Scientist: The target is a Campylobacterales response regulator with CheY-like receiver, AAA-type ATPase and DNA-binding domains.

Target sequence: MKKVAIVDDELEILNMLERLLNREKNIEVRVFSNPENAIEEVKDGIFDLVMLDIMMPQMNGIEFLKAMRTKNHKTKVIMMTAHSTLDRVLNSHQSGADDYILKPFKSLPKILDKVRETLA

Starting minibinder: SPLTEAERRSIRALRRYAEFFRREGDEEGERASREAVEAVKSGDEERMYEAFRNFLRAIAAYLRQ

The two are predicted to dock like this:
């Protein structure tokens, strides 16, 4: 059983990803709309993967990652981003990043494949 | 005209990034974050493209160290 945390202040995103990942019998999903609540659970290392919104106003994704890494060096991270102009940046392959997922999600199968690859 | 809620959310997040990079002493990250704020406020697609490209590069560079 693999445990996945999804941290994003947008409830629609949480609901969509929770439904998608719950189709996998080997995945248990926890969703967090508040990164400050999430960090307290994620720091204990019970999750195999965190899917993390990079653009949260309450706590940015890098702050979250840095805080998590004070106690937890094993949990894997997929960053998520959701600004409309980022489509061009990420699609152009000029971003220099391989570990980002773009919102809104245009291909749920591709998202699931990324999660499976990261958990393998 | 006025900013959308999505644009306001992005600006708040980018300002938080600017402050984060400032505290870390990462001048390039701070500059990229603040320019991204101005780009969103401008509504200029090409300015936003360049600003977000630089912002993501700053994130990637920070994560590599």
């Amino acid at each position: 059983m693999k445990k996945v945390a999804i941290v994003d202040d947008e409830l629609e995103i949480l609901n969509m990803l929770e439904r998608l990942l719950n189709r996998e019998k080997n995945i248990e999903v926890r969703v967090f709309s508040n990164p400050e609540n999430a960090i307290e659970e994620v720091k204990d290392g019970i999750f195999d993967l965190v899917m993390l919104d990079i653009m949260m106003p309450q706590m940015n994704g890098i702050e979250f990652l840095k805080a998590m890494r004070t106690k937890n060096h094993k949990t894997k991270v997929i960053m998520m981003t959701a600004h409309s102009t980022l489509d061009r940046v990420l699609n152009s392959h000029q971003s220099g990043a391989d570990d980002y997922i773009l919102k809104p999600f245009k291909s749920l199968p591709k998202i699931l494949d990324k999660v499976r690859e990261t958990l393998a | 005209s006025p900013l959308t809620e999505a644009e306001r959310r992005s600006i708040r997040a980018l300002r938080r990034y600017a402050e984060f990079f400032r505290r870390e002493g990462d001048e390039e990250g701070e500059r990229a974050s603040r320019e991204a704020v101005e780009a969103v406020k401008s509504g200029d697609e090409e300015r936003m493209y360049e600003a977000f490209r630089n912002f993501l590069r700053a994130i990637a560079a920070y994560l590599r160290q």

Colleague: All structures and effects here come from computation, not from experiment.

Scientist: What does R53E do, in the binder's third helix?

Colleague: Predicted affinity is essentially unchanged. Arg53 lies against the target's Val89, while glutamate meets its Thr85 instead. Neither forms a salt bridge, which may explain why reversing the charge matters little. We keep the starting sequence as the working design.

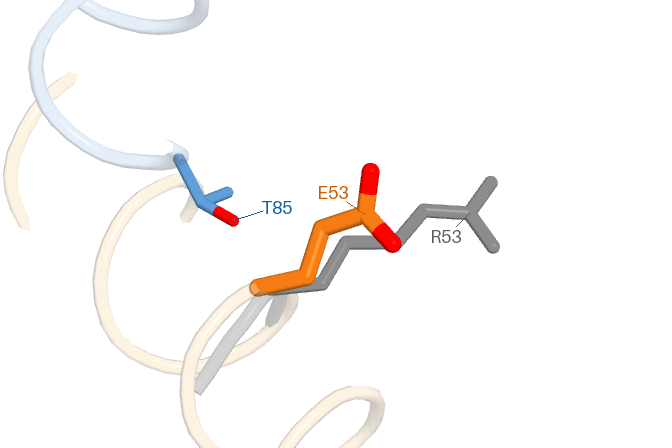
R53E near target Thr85, with the old binder overlaid on the new pose, the old side chain gray, the new orange and target residues blue. Dashes in these pictures mark polar contacts in a single prediction; the text follows the consensus of the predictions, so the two can differ.

Scientist: And S10V, in the first helix?

Colleague: Predicted affinity holds steady. Serine only grazes the target's Met55 and His83, and valine just brushes His83, so the added hydrophobic surface seems to find little to cover. Ser10 stays.

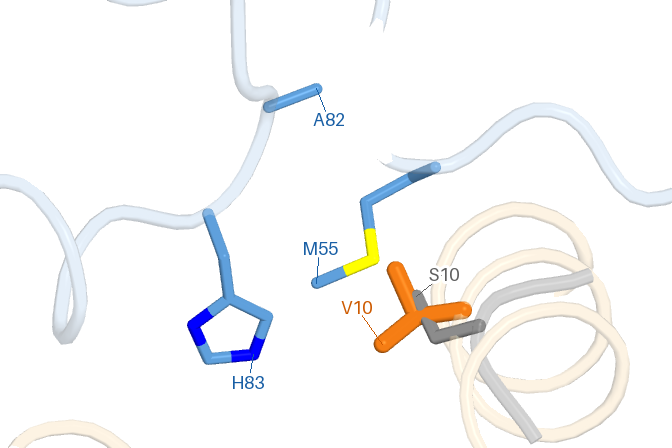
S10V beside target Met55, Ala82 and His83.

Scientist: What about R16A/E24M, along the same helix?

Colleague: There is no real change in predicted affinity, so neither swap is kept. Alanine gives up Arg16's salt bridge to target Glu63 and hydrogen bond to the Gln58 backbone, and methionine loses Glu24's bridge to target Lys66. These links may be worth little, or a new bridge from binder Glu45 to target Arg88 may compensate.

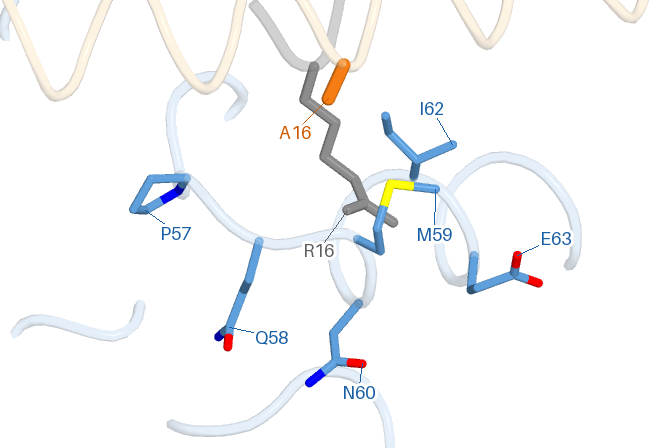
R16A with target Gln58, Met59 and Glu63.

Scientist: How does E24R/L56F fare?

Colleague: Predicted affinity stays level. Arg24 finds no lasting partner. In the third helix, Leu56 touches only target Leu86, whereas phenylalanine also reaches Ile54, Val89 and Leu90. But the binder's Tyr17 and Phe55 each lose a hydrophobic contact, perhaps cancelling the gain. The working design stands.

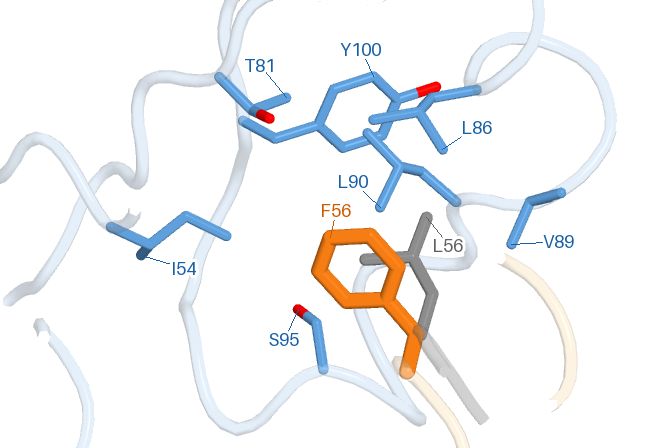
L56F among target Ile54, Leu86, Val89 and Leu90.

Scientist: And E45P/Y49E, early in the third helix?

Colleague: This candidate leaves predicted affinity about where it was, and is set aside. Position 45 has no stable target contact either way, and helices often tolerate proline near their start. Binder residue 49 trades its contacts with target Arg88 and Val89 for Thr85, suggesting the ring is dispensable.

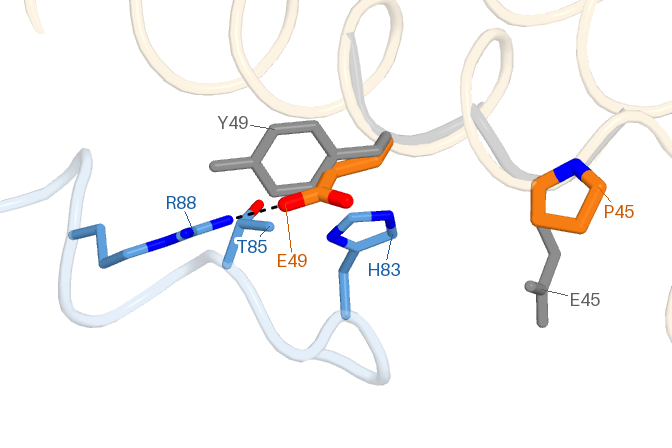
Y49E and E45P with target His83, Thr85 and Arg88, the old binder overlaid on the new pose.

Scientist: What happens with E24P/A60Q?

Colleague: Predicted affinity decreases, and we drop the pair. The complex cannot be modelled reliably, so there are no new contacts to interpret. Binder Ala60 had no regular partner, and earlier candidates lost Glu24's salt bridge harmlessly. Proline may distort the first helix, though the swaps aren't separated.

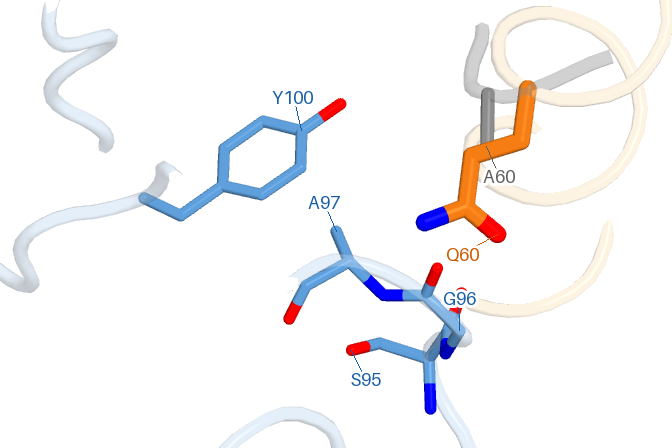
A60Q overlaid on the earlier pose, near target Ser95 and Tyr100.

Scientist: What about I59F, late in the third helix?

Colleague: Predicted affinity increases. Isoleucine touches only target Ile62, while phenylalanine also reaches Ile54 and Met79. The larger ring probably fills hydrophobic space that was left open. Binder Arg12 and Ala60 also gain contacts, with target Pro57 and Ser95. This becomes the working design.

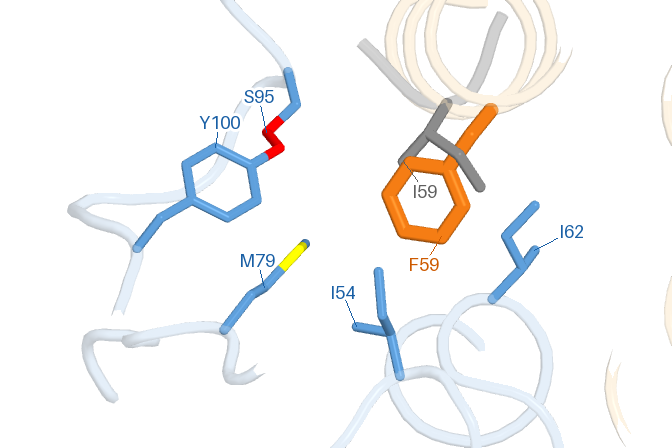
I59F with target Ile54, Ile62 and Met79.

Scientist: Then R9G/S10T, in the first helix?

Colleague: Predicted affinity decreases, so both are left behind. Arg9 forms salt bridges with the target's acidic cluster of Asp8, Asp9, Glu10 and Asp53. Glycine loses them all, and the binder shifts position. Thr10, like serine, only skims the target, so the missing arginine is the likelier cause.

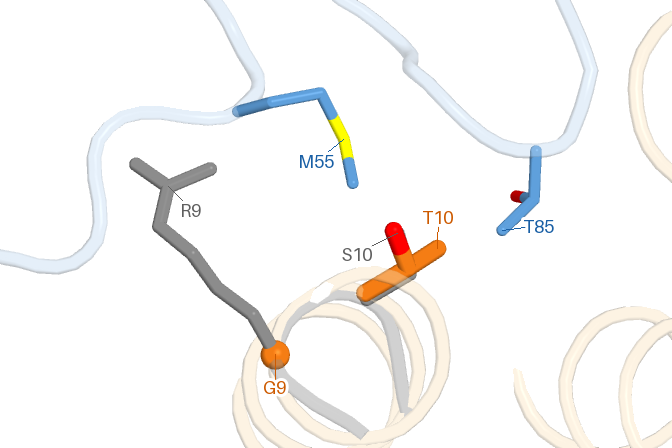
R9G and S10T near target Met55 and Thr85, the old binder overlaid on the new pose.

Scientist: How about R16K/A60Q?

Colleague: Predicted affinity hardly moves, and the working design stays. Lys16 rests against target Pro57 and Gln58 without arginine's salt bridge or hydrogen bond. Gln60 exchanges a contact with target Ser95 for glancing ones with His93 and Tyr100. Its tolerance here points further toward proline as the problem in E24P/A60Q.

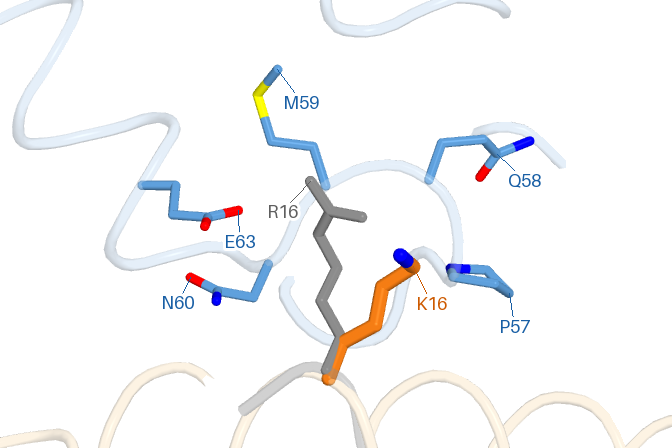
R16K with target Pro57, Gln58 and Glu63.

Scientist: And F20Y/Y62A, one in the first helix and one in the third?

Colleague: The pair increases predicted affinity and is carried forward. Tyr20 keeps phenylalanine's contacts with target Ile62 and Glu63 and adds a hydrogen bond to Lys66. Binder Ala62 still touches target Ile62, and a backbone hydrogen bond to Lys66 replaces the old ring's contact there. Better polar pairing with that lysine may help, but neither swap can be credited alone.

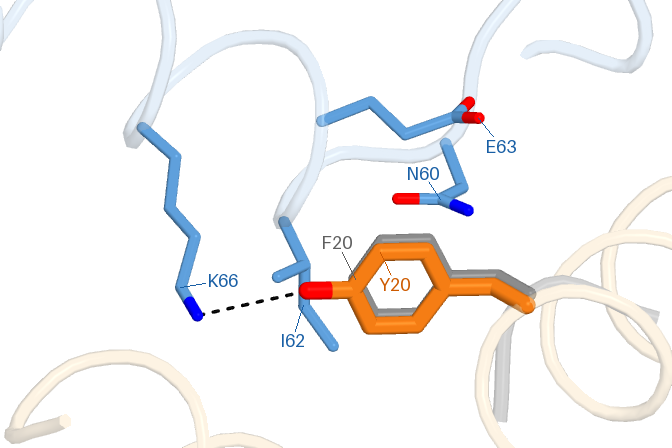
F20Y beside target Ile62, Glu63 and Lys66.

Scientist: What does L56P/L63M do to the third helix?

Colleague: Predicted affinity decreases sharply, with no trustworthy model of the complex. In the working design, which we keep, Leu56 covers target Leu86, Val89 and Leu90, and Leu63 meets Ile62 and Leu65. Methionine is a mild change, so I suspect proline, which breaks backbone hydrogen bonding in mid-helix.

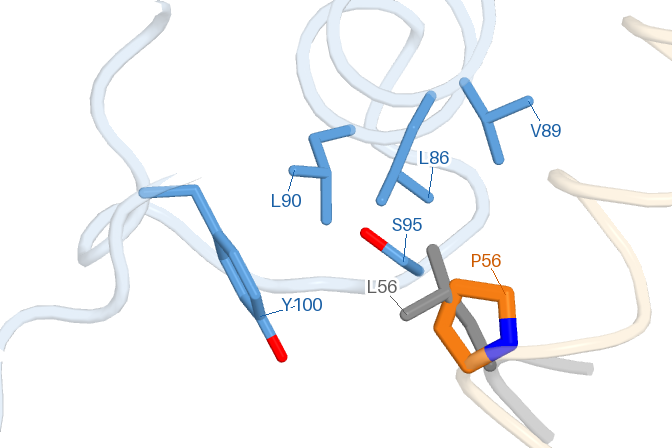
L56P overlaid on the earlier pose, near target Leu86, Val89 and Leu90.

Scientist: And M48Q/L56I, in that same helix?

Colleague: Predicted affinity increases, making this the working design. Gln48 touches target Thr85 as methionine did. Ile56 keeps leucine's three hydrophobic partners and adds target Ser95, while binder Val40, Phe52 and Arg53 gain contacts with His83, Val89 and His93. The helix may sit more snugly, though either swap could be responsible.

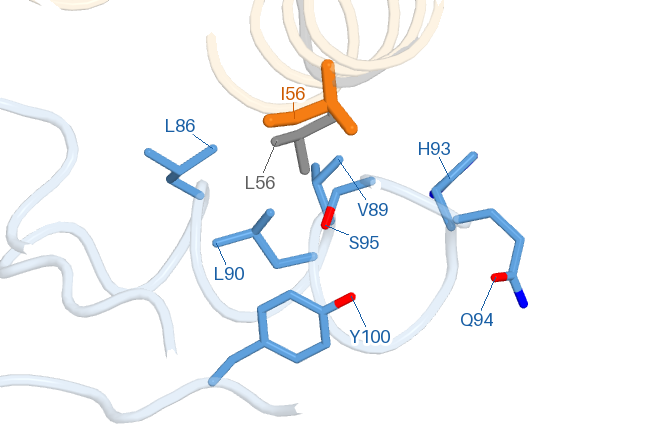
L56I with target Leu86, Val89, Leu90 and Ser95.

Scientist: What about S10N/L63Q?

Colleague: We see a large decrease in predicted affinity and keep neither. Ser10 now hydrogen-bonds to target His83, and asparagine abandons that for a contact with Met55. Gln63 leaves target Ile62 and places a polar amide against Leu65 and Met79, where it probably lacks hydrogen-bond partners. Both changes could contribute.

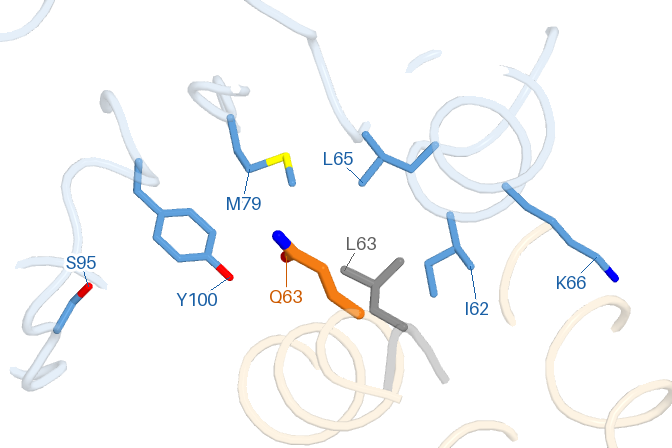
L63Q among target Ile62, Leu65 and Met79.

Scientist: How does L14I/F59L turn out?

Colleague: Predicted affinity decreases steeply, so the pair is discarded. In the first helix, Ile14 retains leucine's contact with target Met55. Phe59, however, spans target Gly61, Ile62, Leu65 and Met79, and leucine reaches only Ile62, much like the original isoleucine. Losing the ring is the probable cause.

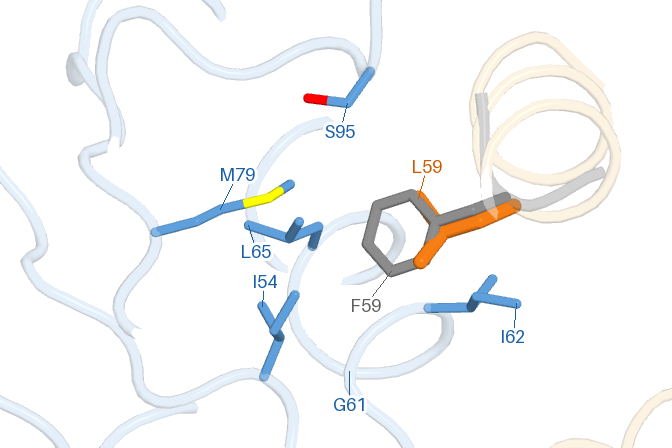
F59L with target Gly61, Ile62, Leu65 and Met79.

Scientist: And F21L/F59T?

Colleague: Predicted affinity decreases greatly, and the binder's placement becomes uncertain. Phe21, in the first helix, and Phe59 both lean on target Ile62. Leucine is smaller, and threonine is both small and polar, so the pair presumably leaves that hydrophobic patch poorly covered. Both phenylalanines stay.

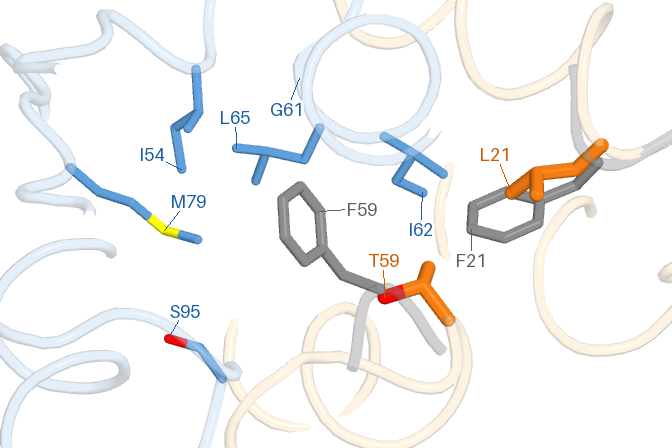
F59T and F21L overlaid on the earlier pose, near target Ile62, Leu65 and Met79.

Scientist: What happens with R9N/I56Y?

Colleague: Predicted affinity decreases, and the working design is retained. Asn9 loses all of arginine's salt bridges. Tyr56 reaches target Ile54 and hydrogen-bonds to Thr81, but lets go of Val89 and Ser95. Since phenylalanine was tolerated at 56 and the other candidate lacking Arg9 also suffered, the lost charge is the stronger suspect.

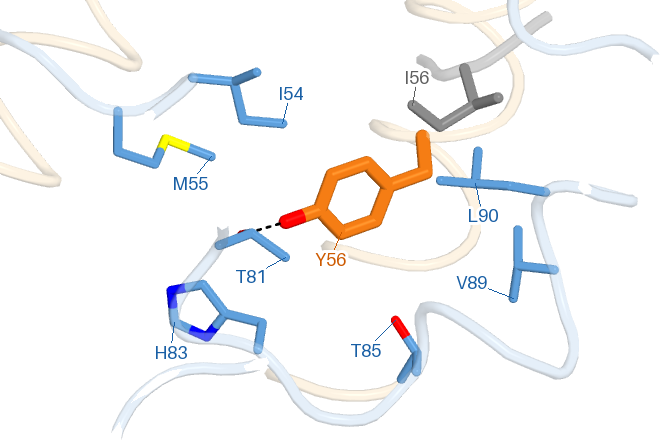
I56Y with target Ile54, Thr81, Val89 and Leu90.

Scientist: And Y17M/F21H, in the first helix?

Colleague: The decrease in predicted affinity is large, so neither is adopted. Met17 still touches target Asn60 and Ile62 but cannot make tyrosine's hydrogen bonds to the Ile54 and Gly61 backbone. The more polar His21 only grazes Ile62, where phenylalanine sat against it. Either loss may matter.

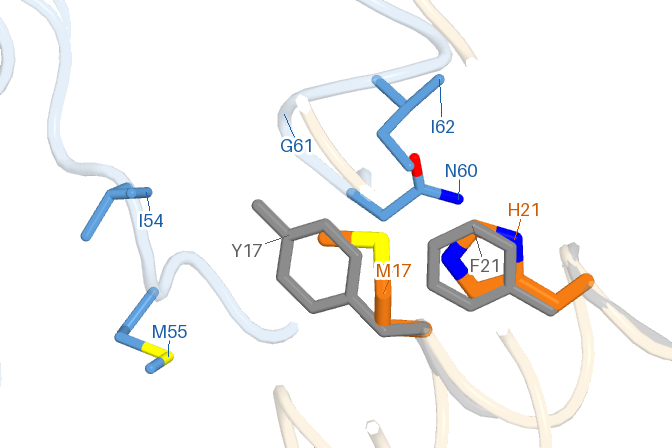
Y17M and F21H with target Ile54, Asn60, Gly61 and Ile62.

Scientist: Which design is best overall?

Colleague: The one carrying F20Y/M48Q/L56I/I59F/Y62A. Its predicted affinity is far above the starting design's, and its interface is modelled confidently, although Tyr20's hydrogen bond to target Lys66 no longer appears.

Final sequence: SPLTEAERRSIRALRRYAEYFRREGDEEGERASREAVEAVKSGDEERQYEAFRNFIRAFAAALRQ

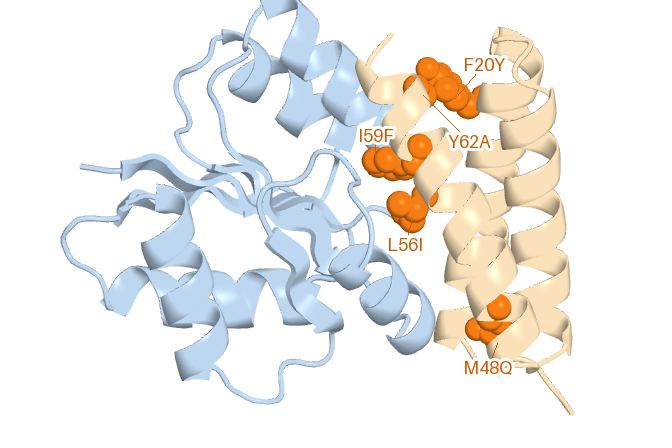
The whole final complex, with the target pale blue, the binder pale orange and side chains that differ from the start as orange spheres.

Scientist: So what does this target want from a binder?

Colleague: The predictions favor covering its hydrophobic surface around Ile62, Leu65 and Met79. The clearest evidence is for phenylalanine at binder position 59, apparently supported by Phe21 and Leu63. A hydrophobic residue at 56, here isoleucine, suits the target's Leu86, Val89 and Leu90.

They also favor specific polar contacts from the binder: Arg9 facing the acidic cluster, Tyr17 reaching the target backbone, and possibly Ser10 meeting His83. Tyr20 with Ala62 is favored as a pair, as is Gln48 with Ile56. Binder positions 16, 24, 49 and 53 look more forgiving.

The things to avoid, judging mostly from paired swaps, are proline well inside a helix, losing the positive charge at 9, and smaller or more polar side chains at 21, 59 and 63.